# A three-helix minibinder against a Gemmata protein

A phenylalanine stands beside a methionine on one loop of the carboxypeptidase regulatory-like domain-containing protein from Gemmata. That greasy pair and a neighbouring face of β-strands, crossed by three consecutive glycines, made up the site for a 63-residue minibinder.

Target sequence: MSNRNRMWTRALFAAAVLTSAFLAGCGGTPKAEVTGTVTLDGVPVENGIIQFYPAGGAGQSVGGGIEKGKYKVEASVGEMTVTINASKVVGKHKMFDTKESPEVDTLQELVPDEYNKTSTLKVTFKEGVNENVNFELKSTKKKK

Starting binder: DKKRDKIMYIEYSHQFAILYKNARSKKLKKIIEKKYKKFMKGEISLKEAFKILQILKIMVLND

Modelled complex:
Amino acid sequence: MSNRNRMWTRALFAAAVLTSAFLAGCGGTPKAEVTGTVTLDGVPVENGIIQFYPAGGAGQSVGGGIEKGKYKVEASVGEMTVTINASKVVGKHKMFDTKESPEVDTLQELVPDEYNKTSTLKVTFKEGVNENVNFELKSTKKKK
Amino acid sequence: DKKRDKIMYIEYSHQFAILYKNARSKKLKKIIEKKYKKFMKGEISLKEAFKILQILKIMVLND
Repeated sequence: MSNRNRMWTRALFAAAVLTSAFLAGCGGTPKAEVTGTVTLDGVPVENGIIQFYPAGGAGQSVGGGIEKGKYKVEASVGEMTVTINASKVVGKHKMFDTKESPEVDTLQELVPDEYNKTSTLKVTFKEGVNENVNFELKSTKKKK
Repeated sequence: DKKRDKIMYIEYSHQFAILYKNARSKKLKKIIEKKYKKFMKGEISLKEAFKILQILKIMVLND
């Protein structure tokens, strides 16, 4: 009957062990492996680019290609602002005002400005695998 | 993969062209021209080009 208070001491010790497991975390820059899809009016974006910018200004921005509506990137953990462009090649033009200038593709943007130039799209990534990070875009996003 | 890399190359080339057009100073236009020529030659990777384009965008905004 003399040791009831010592039983509570053992319970507190077990809690301390769980706390020390928390301290085993990595001090480096955590990474997110992100996969997902992009559609425009329910149709997979054939060719495009998706970009992720840290909302807090910390961490690295990353871009990835969209092919047949699918993309994969390795990003920073945390909240990201997302920009999406769905581009169609409609021609070529000279890049520079010189005779020997290389040509670059002329692109037609298929996605409204609210998904790129003025994007407020947000997503938050956890460390490790982030699957089914999907974006369903509308070409005529109007309030009714 | 190789198809997504081609898509990114086309988009980054377009971004270089926009920045070149929007740059006001001859010095900044020359910097963009030099970076794009290295990118065309494969001397700048897609990851490097993405970072360079972010820096160039800031420089054009402050030009």

All structures and outcomes here were computed, with binding predicted from a model's assessment of the interface and never measured. Each variant carried one change to the binder and was compared with the parent, the best design up to that point.

## 1. Isoleucine 7 to tyrosine

Changing isoleucine 7 to tyrosine, in the first helix, gave a predicted loss. Ile7 had rested against the target's Asn47, Gly48 and Glu67, whereas tyrosine reached only Asn47. Farther away, the binder's Met40 left target Pro102. The ring was probably too bulky for this spot.

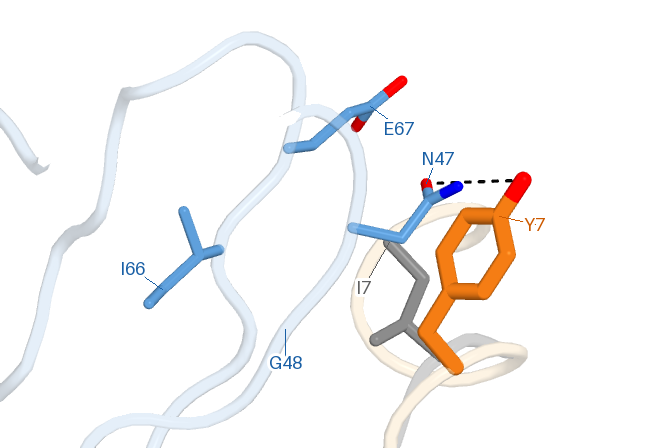
Isoleucine 7 to tyrosine near Asn47, Gly48 and Glu67, with the old side chain gray, the new one orange and target residues blue. Here and below, any dashes link polar atoms that lie close in one sampled model; the text follows the consensus of the predictions, so the two can differ.

## 2. Alanine 17 to valine

With alanine 17 changed to valine, the design came out behind in the prediction. Ala17, in the first helix, had only grazed the target's His93, Met95 and Val104. The variant could not be placed reliably, so crowding by the branched side chain remained a conjecture.

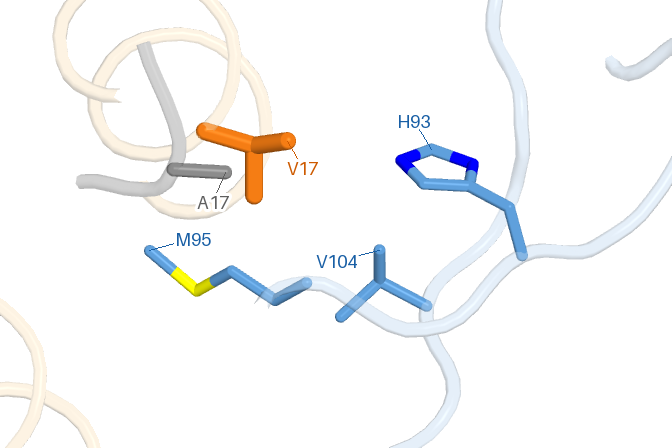
Alanine 17 to valine, with target His93, Met95 and Val104.

## 3. Tyrosine 36 to asparagine

Tyrosine 36 to asparagine made binding far less likely, by the model. From the second helix, Tyr36 had lain against the target's Met95, Phe96 and Val104. The variant's position on the target was uncertain, but a short polar amide would be a poor substitute for a ring on so hydrophobic a patch.

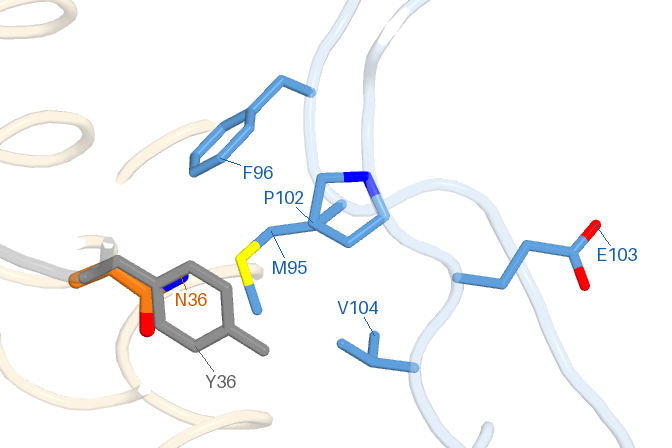
Tyrosine 36 to asparagine, with target Met95, Phe96 and Val104.

## 4. Phenylalanine 16 to tyrosine

Phenylalanine 16 to tyrosine left the prediction about level, and the parent was retained. Either ring, projecting from the first helix, merely brushed target Met95. The added hydroxyl apparently met neither a partner nor an obstacle.

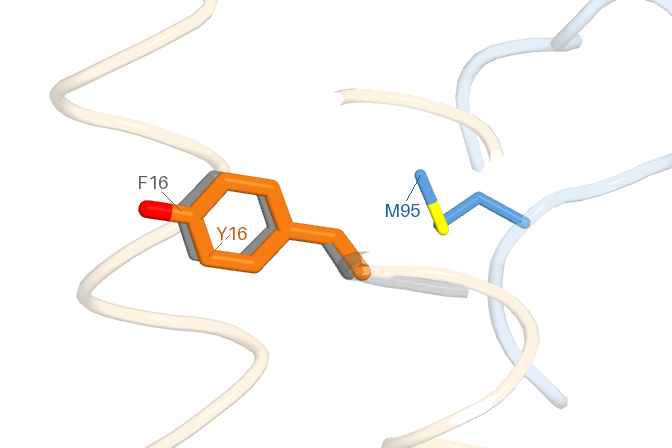
Phenylalanine 16 to tyrosine, with target Met95.

## 5. Glutamate 11 to tyrosine

Changing glutamate 11 to tyrosine gave a predicted gain, and this variant became the parent. Glu11, in the first helix, had touched the target's Ile49 and hydrogen-bonded to Ser87. Tyrosine kept Ile49 while both contacting and hydrogen-bonding to Asn85. The binder's His14 also acquired a hydrogen bond to the backbone of target Asp105. A ring with a polar tip probably suited this partly hydrophobic surface better than a charge did.

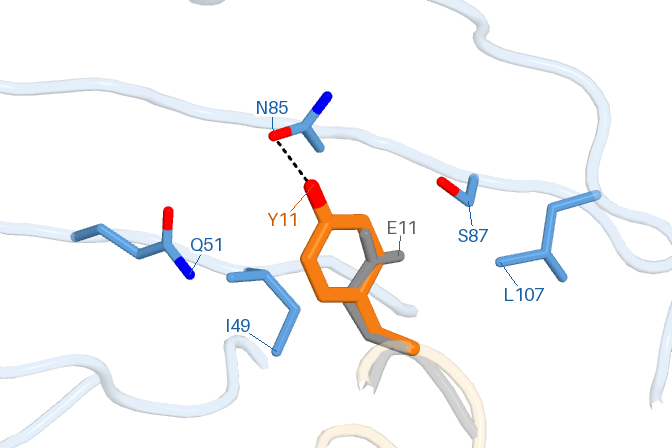
Glutamate 11 to tyrosine, with target Ile49, Asn85 and Ser87.

## 6. Isoleucine 10 to leucine

The isoleucine 10 to leucine variant was inferior by the score. Both isomers sat against the target's Asp105 and Leu107, but with leucine the binder's His14, one helical turn away, lost its backbone hydrogen bond. Moving the branch point may have shifted how the helix settled.

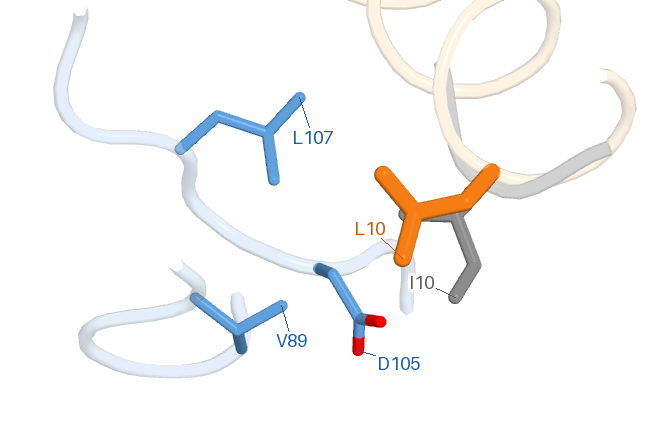
Isoleucine 10 to leucine, with target Asp105 and Leu107.

## 7. Isoleucine 7 to leucine

Isoleucine 7 to leucine came out behind in the prediction. Like tyrosine, leucine kept target Asn47 but lost Gly48 and Glu67. The binder's Met8 gained contact with target Gly63, while its Arg4 lost a hydrogen bond to the backbone of target Lys70. Since leucine is no larger than isoleucine, shape seemed to matter beyond bulk alone.

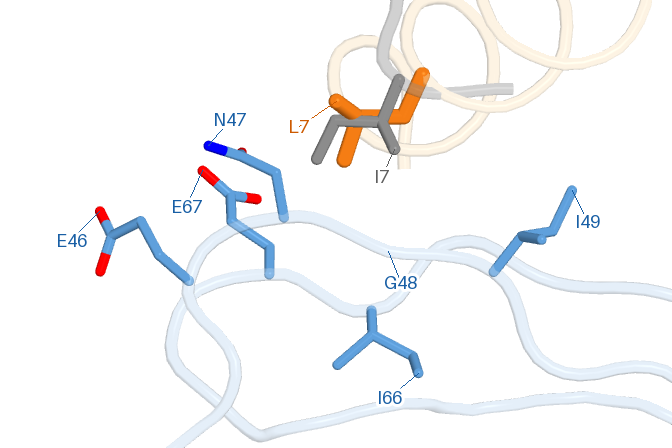
Isoleucine 7 to leucine, with target Asn47, Gly48 and Glu67.

## 8. Isoleucine 10 to lysine

Changing isoleucine 10 to lysine brought a predicted loss. Lysine formed a salt bridge with target Asp105 but gave up the packing against Leu107, and the hydrogen bond from the binder's His14 disappeared again. An ion pair competing with water apparently could not replace the fit of isoleucine.

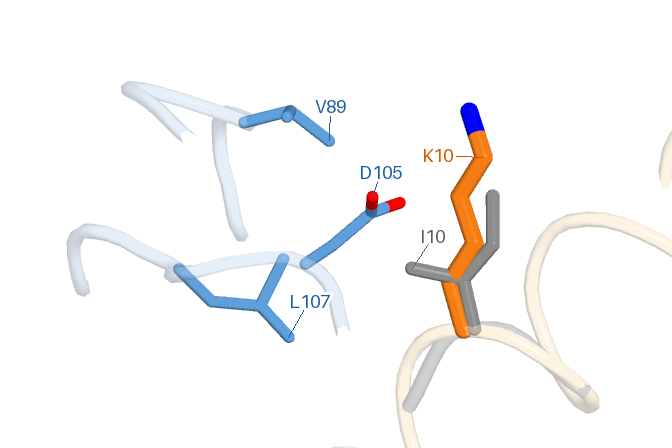
Isoleucine 10 to lysine, with target Asp105 and Leu107.

## 9. Histidine 14 to leucine

Histidine 14 to leucine was far inferior by the score. His14 had combined contact with target Leu107 and the hydrogen bond to the Asp105 backbone. Leucine's side chain cannot make such a bond, which may explain why the model found no dependable arrangement for this complex.

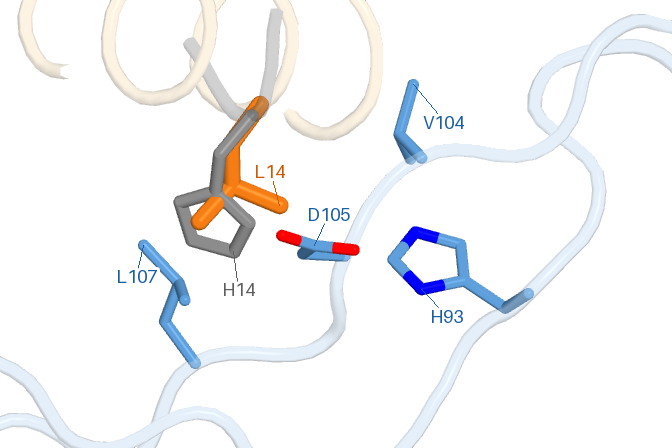
Histidine 14 to leucine, with target Asp105 and Leu107.

## 10. Lysine 3 to glutamate

Lysine 3 to glutamate made little predicted difference and was not kept. Both residues, near the start of the first helix, touched target Glu67. Lysine had lain near the like charge of target Lys68, and glutamate lay near that of Glu67, so one repulsion may simply have replaced another.

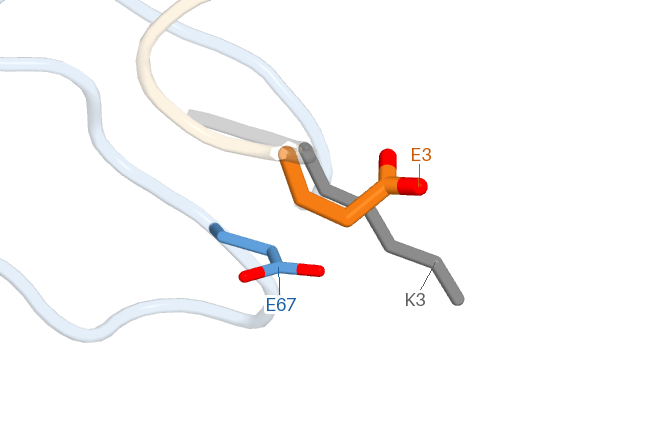
Lysine 3 to glutamate, with target Glu67.

## 11. Glutamine 54 to lysine

After glutamine 54 was changed to lysine, binding was about as likely as before, by the model, and the parent stood. Both side chains reached from the third helix to hydrogen-bond with target Ser61. Either long polar residue seemed adequate.

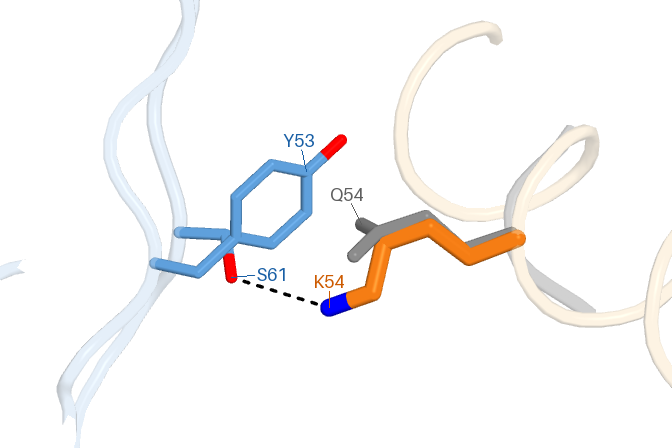
Glutamine 54 to lysine, with target Tyr53 and Ser61.

## 12. Arginine 4 to lysine

Arginine 4 to lysine roughly tied with the parent in the prediction, so arginine stayed. Arg4, in the first helix, had lain on target Gly65 and hydrogen-bonded to the Lys70 backbone. Lysine lost that bond but kept Gly65 and added contact with Glu67, suggesting that the bond was dispensable when a long, positive side chain remained.

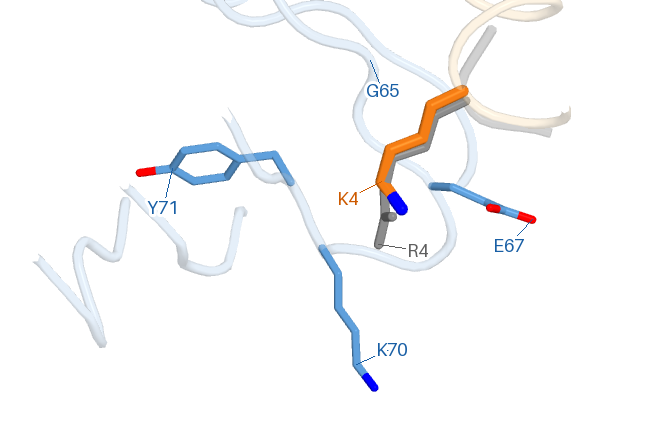
Arginine 4 to lysine, with target Gly65, Glu67 and Lys70.

## 13. Tyrosine 12 to glutamine

Tyrosine 12 to glutamine came out ahead in the prediction and was carried forward. Tyr12, in the first helix, had only skimmed the target's Gln51 and Gly63, and glutamine made no lasting contact.

Elsewhere, the binder's Arg4, Ser13 and Phe50 gained contacts with target Glu67, Val104 and Ile49, respectively. Phe50 left target Tyr53 and Ser61, and the binder's Met8 left target Gly65. Removing a marginal ring may have let the helices reseat, although the contacts singled out no cause.

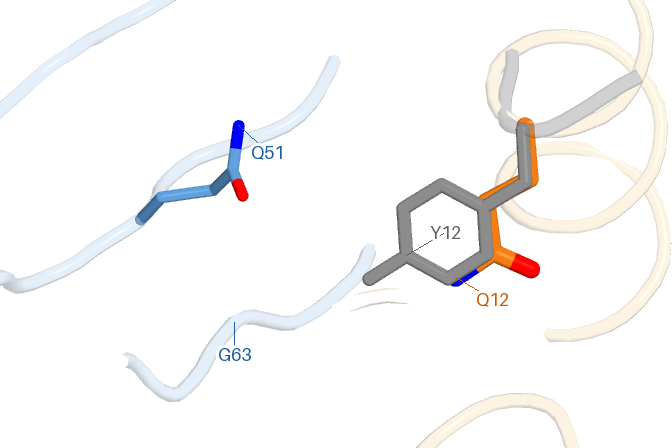
Tyrosine 12 to glutamine, with target Gln51 and Gly63.

## 14. Phenylalanine 50 to tyrosine

Changing phenylalanine 50 to tyrosine produced a large predicted loss. From the third helix, Phe50 had covered the target's Ile49, Gln51 and Gly63, and tyrosine lost Ile49. The binder's Ser13 and Gln54 also parted from target Val104 and Tyr53, respectively. The hydroxyl tolerated at peripheral position 16 probably lacked room or a partner here.

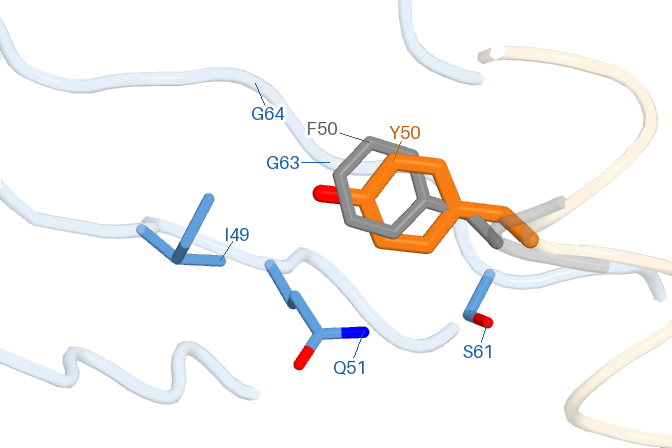
Phenylalanine 50 to tyrosine, with target Ile49, Gln51 and Gly63.

## 15. Serine 13 to glutamine

Serine 13 to glutamine made the design less likely to bind, by the model. Both residues touched target Val104 from the first helix, but with glutamine the binder's Arg4 slipped off target Glu67 and its Met40 off target Pro102. The longer side chain may have nudged the binder out of place.

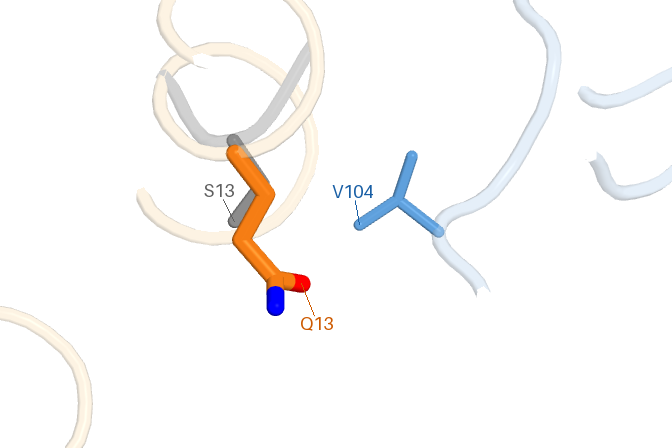
Serine 13 to glutamine, with target Val104.

## 16. Arginine 4 to phenylalanine

Arginine 4 to phenylalanine came out far behind in the prediction. In this parent, Arg4 had contacted the target's Gly65 and Glu67 and hydrogen-bonded to the backbones of Gly65 and Lys70. The ring retained only packing on Gly65. The binder's Ile7 and Lys51 also lost target Asn47 and Gln60, respectively. Given the earlier tolerance of lysine, charge and flexible reach probably mattered more than any single hydrogen bond.

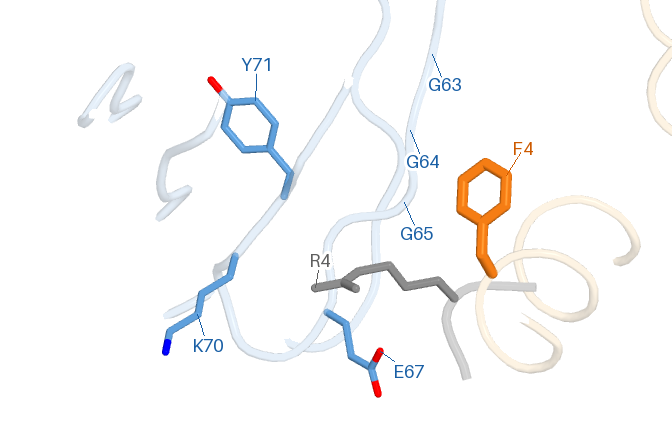
Arginine 4 to phenylalanine, with target Gly65, Glu67 and Lys70.

## 17. Aspartate 1 to serine

The aspartate 1 to serine variant was superior by the score and became the parent. At the binder's N-terminus, Asp1 had placed a negative charge near target Glu67. Serine hydrogen-bonded to that glutamate instead, and the binder's Phe50 gained contact with target Gly64. Trading repulsion for a hydrogen bond plausibly explained the gain.

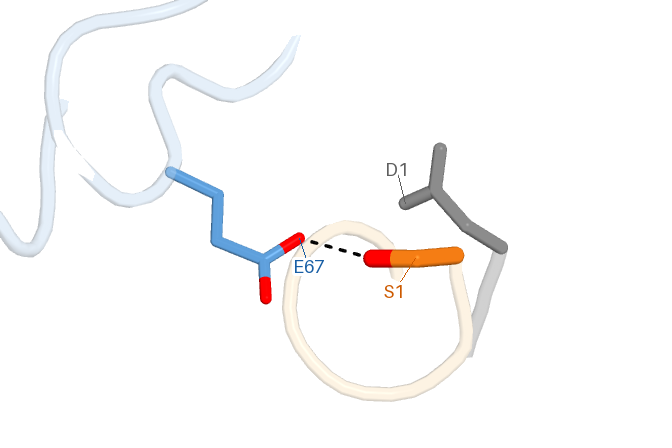
Aspartate 1 to serine, with target Glu67.

## What the target wants from a binder

The best design combined three changes: glutamate 11 to tyrosine, tyrosine 12 to glutamine and aspartate 1 to serine. It came out far ahead of the start in the prediction, with a confidently modelled interface.

Final binder: SKKRDKIMYIYQSHQFAILYKNARSKKLKKIIEKKYKKFMKGEISLKEAFKILQILKIMVLND

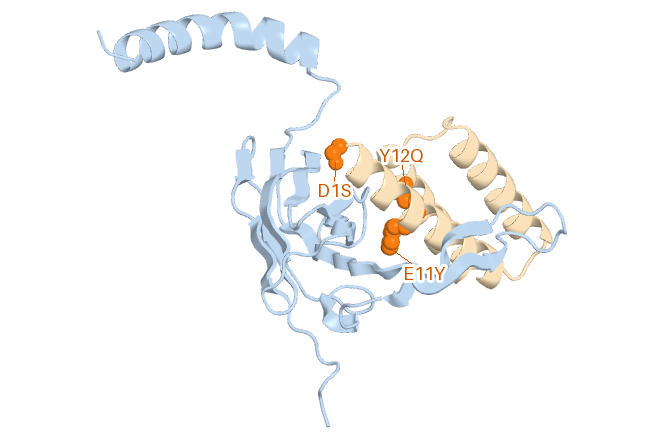
The final complex, with the target pale blue, the binder pale orange and side chains that differ from the start as orange spheres.

Along the target's strands, the predictions favored closely fitted side chains. The binder's Ile7 suited Asn47 and Gly48, its Ile10 suited Asp105 and Leu107, and its Phe50 suited Ile49, Gln51 and the glycine stretch. On the target's Met95–Phe96 loop, they favored the broad ring of binder Tyr36.

The preferred polar partners were binder Tyr11 for target Asn85 and binder His14 for the backbone of target Asp105. Near target Glu67, the model favored serine over aspartate at binder position 1 and a long, positive residue at position 4. Binder positions 3, 16 and 54 each tolerated the one alternative tried.

The predictions argued against extra bulk at binder positions 12, 13 and 17, and against replacing the polar groups at 4 and 14 with hydrophobic ones. At the fitted positions, even leucine for isoleucine or tyrosine for phenylalanine carried a predicted cost.